# Fitting a helical minibinder to a ferredoxin surface

How do you grip a surface where leucines, a proline and tyrosine rings sit among amides, hydroxyls and a carboxylate? A binder has to cover the nonpolar groups while leaving the polar ones with partners or access to water. This site belongs to a Flavobacteriaceae protein annotated as the ferredoxin subunit of a nitrite reductase or ring-hydroxylating dioxygenase.

Here is the target: MKKIFSLLTIVLFISCAKSDIDRNPYLSEASFSKSLNLNLPLYYNLTVPGNAVYIGDDDAGIKGIIVINRGFNNFLAWEASCPNHAPSDCSTMQVTGGVYCTCNCEGYEYNLYTGNVVSESDEDGGANYTLLYYQTYFSGNTLTISN

And here is our starting minibinder, 67 residues long: SRAARLRQLYMQLGPAINKYAQGMPVSPEEKAEVARLLAEARRLAALDGHNDPEVLRVHDLAEEVIQ

Predicted complex (target, then binder):
């Protein structure tokens, strides 16, 4: 029991390590790294505070990444799949007016500056999770987004 | 300057390109605006020798939006 139990315990921990930090029950995260050169025309809008760009590249999150500039080279990166649904055809959120994004499944709206749900509906039982963030690192003209 | 104008044109193309990449419909009015912006961007880029692959990629994406 003692040494065999220790080996089984290690195996159980290894089996759980893939999802031991589950930030959201709907979204199965994967590791990735994407580097954006903000000198490239496709990313010029990220140099302006209040602008957001959608990154739909392969291995860029689950449904892509929404990146926003909050000013003073403060960038936030959000998972584009709505945090209040399992991923589906309608769950890729669209950047809407200013600094917001909207899930087309149920119309949930989020503030890209904070990740918070914009409480416009009095029904609060369906939008319990904020946007899923990814790590950002900005140096020179390169924004690196990773998970 | 020409470089500043090009930068502005590429920034103006961005919203329609993002909308297209997200699978959202682009209106005929938006397509017409993209066509106008793209024609000017191609003209100015040719004058400045902006022929690297990432510039051409933006032109190709804008062309896809128009179709």
């Amino acid at each position: 029991m003692k040494k065999i139990f220790s080996l089984l315990t290690i195996v159980l921990f290894i089996s759980c390590a893939k999802s031991d930090i589950d930030r959201n029950p709907y979204l199965s995260e994967a590791s990735f790294s994407k580097s954006l050169n903000l000198n490239l025309p496709l990313y010029y809008n990220l140099t302006v505070p209040g602008n957001a760009v959608y990154i739909g590249d392969d291995d860029a999150g689950i449904k892509g990444i929404i990146v926003i500039n909050r000013g003073f080279n403060n960038f936030l990166a959000w998972e584009a799949s709505c945090p209040n649904h399992a991923p589906s055809d309608c769950s890729t959120m669209q950047v809407t007016g200013g600094v917001y994004c909207t899930c087309n499944c149920e119309g949930y709206e989020y503030n890209l500056y904070t990740g918070n749900v914009v409480s416009e509906s009095d029904e609060d039982g369906g939008a319990n999770y904020t946007l899923l963030y990814y790590q950002t690192y900005f140096s020179g003209n390169t924004l690196t987004i990773s998970n | 300057s020409r470089a500043a104008r090009l930068r502005q044109l590429y920034m103006q193309l961005g919203p329609a390109i993002n909308k297209y990449a997200q699978g959202m419909p682009v209106s005929p009015e938006e397509k017409a605006e993209v066509a106008r912006l793209l024609a000017e961007a191609r003209r100015l880029a040719a004058l400045d020798g902006h022929n690297d692959p990432e510039v051409l990629r933006v032109h190709d994406l804008a062309e896809e939006v128009i179709q």

Every structure and outcome we discuss comes from computational prediction, with nothing measured at the bench.

At the start, binder helix 1 runs from target Tyr44 to Tyr54, while helix 3 meets target Leu40, Pro41 and Leu42. Each mutant carries one substitution in the binder and is compared with its parent, the best design so far, which we call the incumbent.

## Leu61Met

We begin on helix 3, where Leu61 rests against target Leu42. With methionine, predicted binding is essentially unchanged, so leucine stays. Methionine reaches the same partner, suggesting that either nonpolar chain serves.

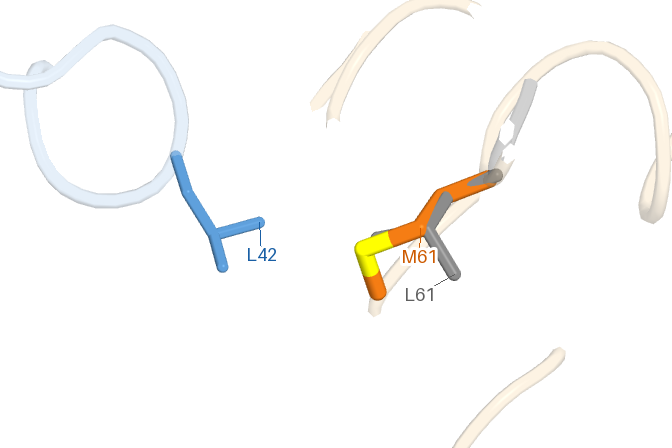
Leu61Met beside target Leu42, with the old side chain gray, the new one orange and the target blue. Dashes in these pictures mark polar contacts in a single prediction; a bond that most other predictions lack is treated as absent in the text.

## Ile17Met

Ile17, on helix 1, only grazes target Leu42. The methionine mutant scores far below the incumbent and cannot be placed reliably on the target. So slight a contact does not explain this; perhaps isoleucine supports the binder's own fold.

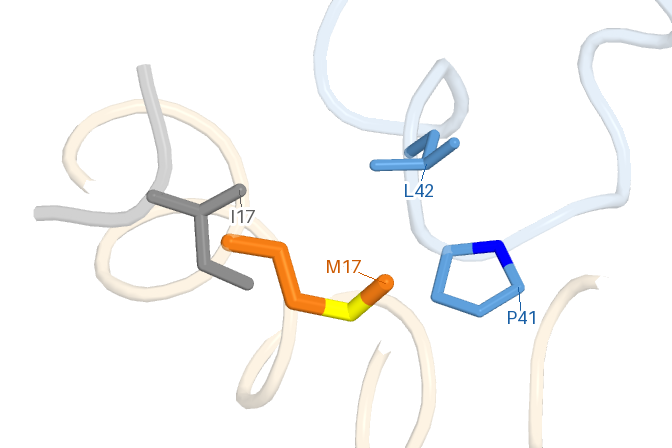
Ile17Met with target Pro41 and Leu42.

## Ala21Arg

Ala21 sets its methyl group against target Tyr54. Arginine here is predicted to strengthen binding, and we carry it forward. It keeps the ring contact and forms a salt bridge with target Asp57, as does the binder's Arg57. A long chain with a positive tip probably suits a ring with an acid nearby.

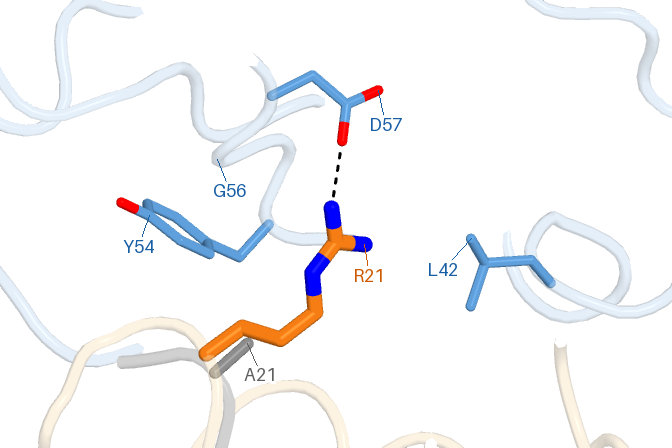
Ala21Arg with target Leu42, Tyr54, Gly56 and Asp57.

## Lys19Arg

Lys19 brushes target Gln94. With arginine, predicted binding is reduced. The charge is the same, but the new side chain finds no lasting partner on the target, a small difference that leaves the cause unclear.

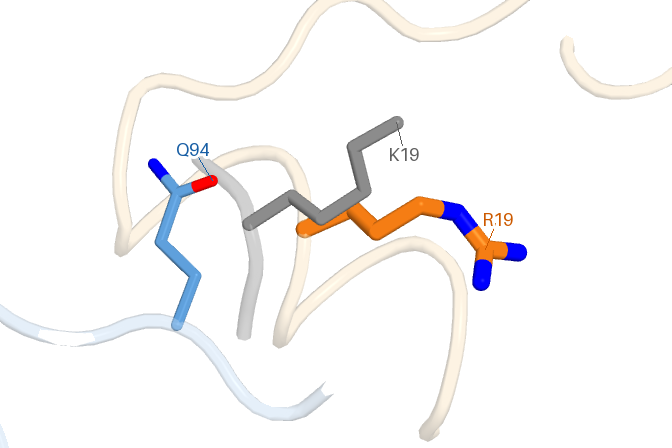
Lys19Arg with target Gln94.

## Val58Phe

On helix 3, Val58 lies against target Pro41 and Leu42. The phenylalanine mutant scores above the incumbent and takes its place. The ring has the same partners and may cover them more fully. Binder Val55 also gains contact with target Pro41, while binder Arg57 loses its salt bridge and Leu61 leaves target Leu42.

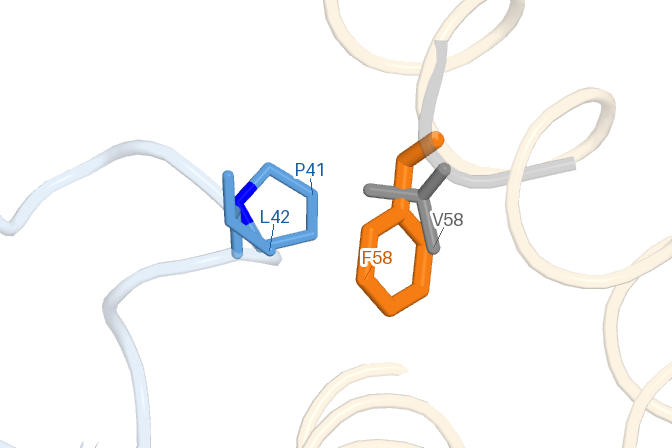
Val58Phe with target Pro41 and Leu42.

## Gln22Arg

Gln22 touches target Tyr54 and Thr92 and hydrogen-bonds to the backbone of Met93. The arginine mutant is expected to be a far weaker binder, and its bound arrangement is uncertain. A neutral amide may fit against this backbone where a longer, charged group cannot.

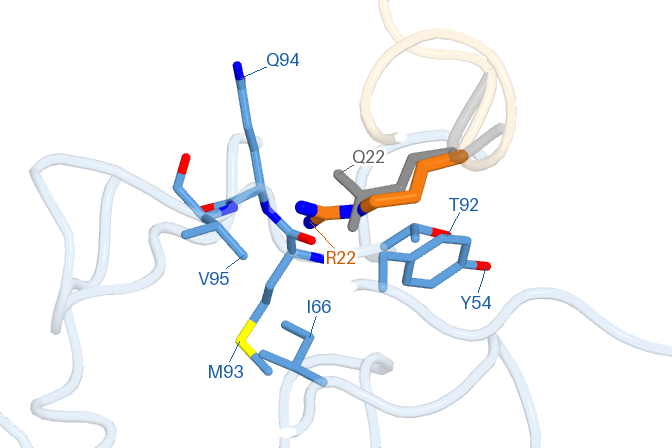
Gln22Arg, laid onto the earlier design's pose, with target residues including Tyr54, Thr92, Met93 and Gln94.

## Met11Leu

Met11 nestles among target Tyr44, Asn45 and Val48, its backbone hydrogen-bonded to Asn45. Leucine is predicted to diminish binding. It retains all but Val48, perhaps because it is shorter. Contacts also shift farther along the helix, with binder Asn18 and Arg21 coming off target Tyr54.

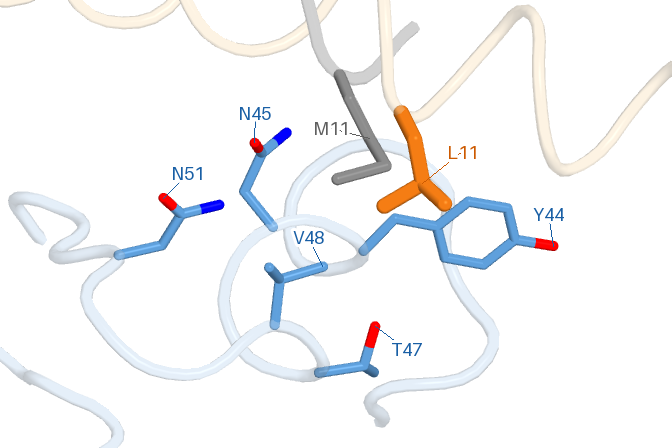
Met11Leu with target residues including Tyr44, Asn45 and Val48.

## Lys19Thr

We return to Lys19 and its glancing contact with target Gln94. Threonine scores below the incumbent. It skims Gln94 too, while binder Val55 loses target Pro41. Since arginine also fell short, charge alone seems unlikely to explain the preference for lysine.

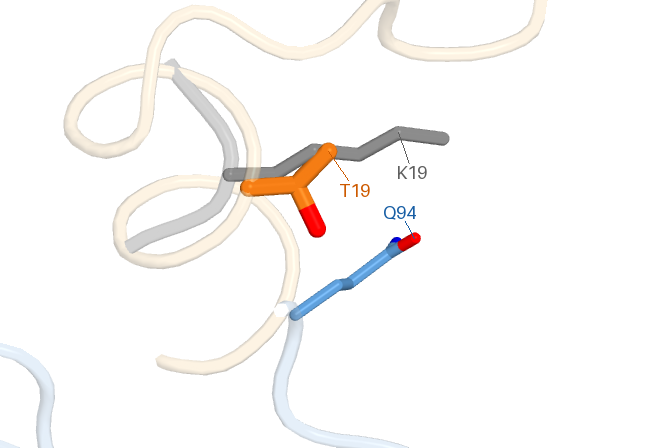
Lys19Thr with target Gln94.

## Pro15Arg

Pro15, within helix 1, scarcely reaches target Asn45. Arginine is predicted to boost binding and joins Arg21 and Phe58 in the incumbent. It hydrogen-bonds to Asn45, and removing proline may also relax the helix. Binder Gln22 gains a bond to the backbone of target Val95, and Leu61 regains target Leu42. In exchange, binder Met11 loses target Val48, and Asn18 loses its bonds to the target backbone at Ala52 and Tyr54.

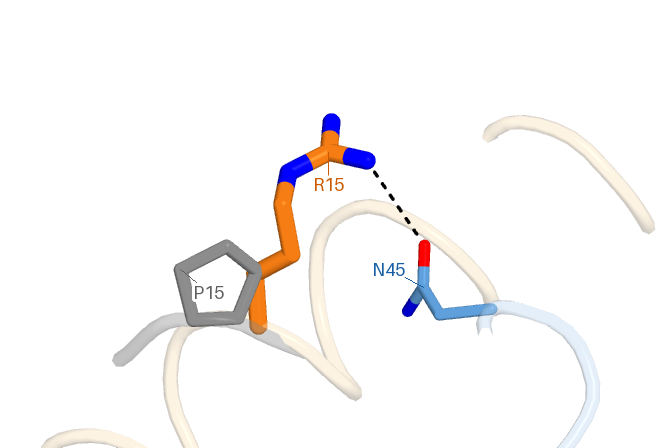
Pro15Arg with target Asn45.

## Arg21Lys

Arg21 lies on target Tyr54 and pairs with Asp57. Lysine scores about level with it, so arginine remains. Lysine keeps the ring contact without the salt bridge, which refines our earlier reading: a long, positive chain on Tyr54 may matter more than that particular ion pair.

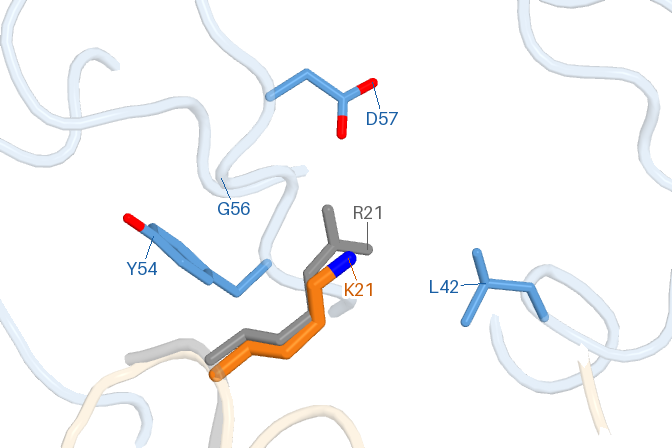
Arg21Lys with target Leu42, Tyr54, Gly56 and Asp57.

## Leu61Gln

Leu61 is once again touching target Leu42. Glutamine here is predicted to weaken binding. It hydrogen-bonds to target Asp57 instead, and binder Asn18 picks up target Tyr54. These gains apparently fail to replace the nonpolar contact that leucine and methionine both offer.

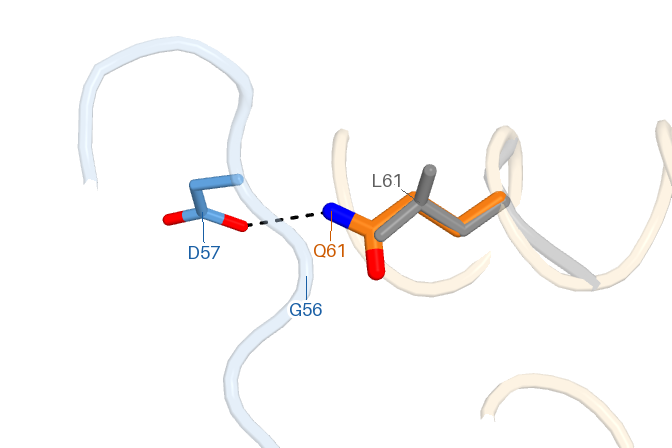
Leu61Gln with target Gly56 and Asp57, the old binder laid onto the new pose.

## Glu29Gln

Glu29, on helix 2, has no persistent contact with the target. Predicted binding is about the same with glutamine, and we keep glutamate. Binder Met11 recovers target Val48, but Gln29 itself finds no partner, probably lying too far away for its charge to matter.

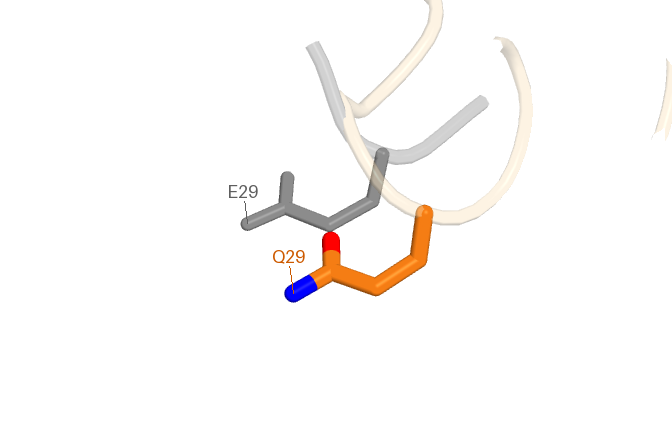
Glu29Gln, with no target residue close enough to draw.

## Gly14Ala

Gly14 makes only faint contact with target Asn45. The alanine mutant scores on a par with the incumbent, which stays. The added methyl reaches target Leu42, but binder Leu61 loses that same residue and Asn18 loses target Val53, so the effects may cancel.

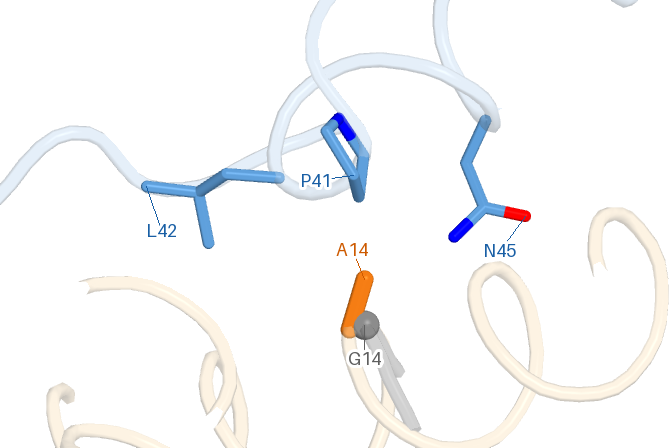
Gly14Ala with target Pro41, Leu42 and Asn45.

## Tyr10Ile

Tyr10 leans on target Pro41 and Tyr44. With isoleucine, predicted binding is sharply reduced, and no dependable complex emerges. A broad ring probably spans these partners in a way that a short, branched chain cannot.

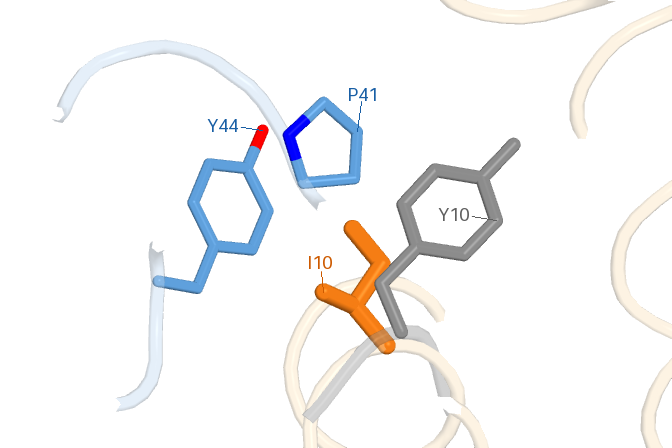
Tyr10Ile, laid onto the earlier design's pose, with target Pro41 and Tyr44.

## Arg7Leu

Arg7 lies along target Tyr44 and hydrogen-bonds to Thr47. The leucine mutant scores far below the incumbent. It still touches Tyr44 but cannot make the hydrogen bond, which suggests that arginine's reach and polar tip are important.

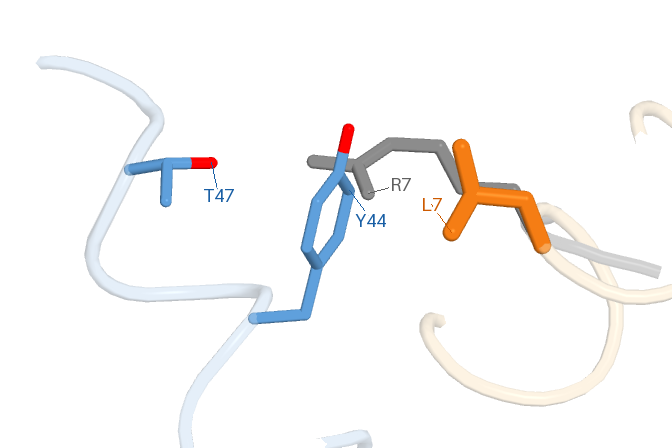
Arg7Leu with target Tyr44 and Thr47.

## Glu54Leu

The binder's Glu54 sits against target Leu40. Leucine here is predicted to weaken binding greatly, leaving no trustworthy placement of the binder. The contacts do not explain why, since two leucines would seem compatible. The carboxylate may have a role within the binder or in longer-range electrostatics.

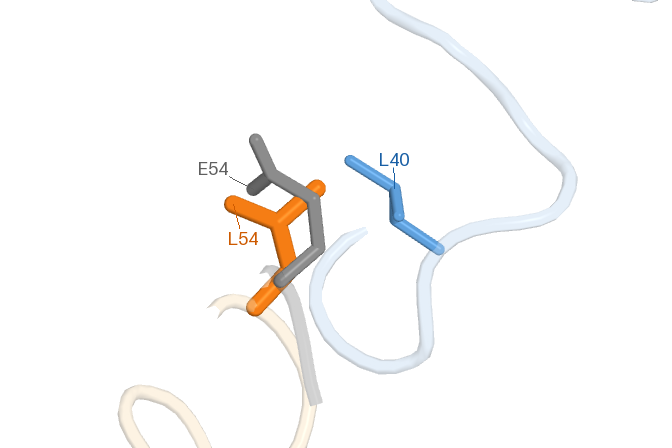
Glu54Leu with target Leu40.

## Arg21Gly

Arg21 engages target Tyr54 and Asp57, and this substitution removes its side chain altogether. The mutant is expected to be a weaker binder. Glycine hardly reaches Tyr54 and has no salt bridge, consistent with the idea that arginine and lysine help by covering the ring.

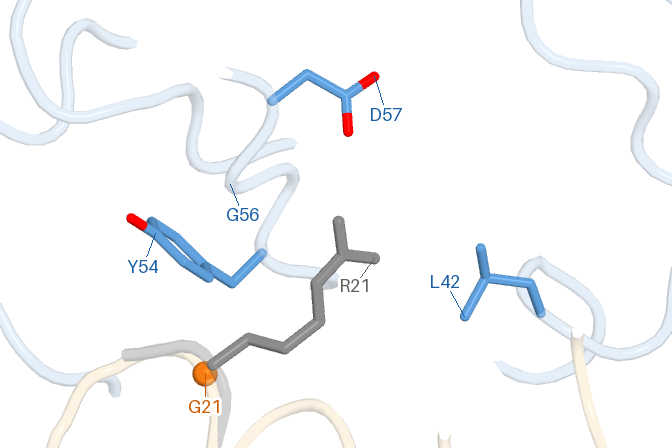
Arg21Gly with target Leu42, Tyr54, Gly56 and Asp57.

## Pro15Arg + Ala21Arg + Val58Phe

The best design overall combines Pro15Arg + Ala21Arg + Val58Phe. It scores far above the starting design, and its interface is predicted with confidence.

Here is its sequence: SRAARLRQLYMQLGRAINKYRQGMPVSPEEKAEVARLLAEARRLAALDGHNDPEVLRFHDLAEEVIQ

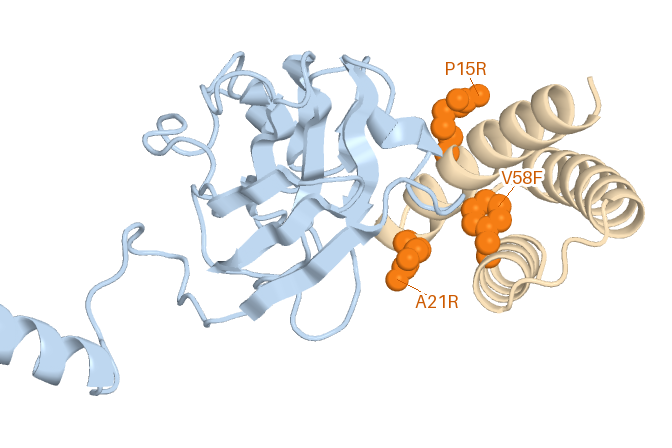
The whole final complex, with the target pale blue, the binder pale orange and the side chains that differ from the start as orange spheres.

So what does this target want from a binder? Along helix 1, the predictions favor Arg7 reaching past target Tyr44 to Thr47, an aromatic Tyr10 against target Pro41 and Tyr44, and a flexible Met11 beside them. They also favor Arg15 bonding to target Asn45, a long positive chain at position 21 over target Tyr54, and the neutral amide of Gln22 against the target backbone.

On helix 3, they favor nonpolar cover for target Pro41 and Leu42, from phenylalanine at position 58 and leucine or methionine at 61, with glutamate kept at 54.

They disfavor shorter, branched replacements at binder positions 7, 10 and 11, a tiny residue at 21, arginine at 22, leucine at 54 and glutamine at 61. They also argue for retaining Ile17 and Lys19, because a binder residue that hardly meets the target can still matter to predicted binding.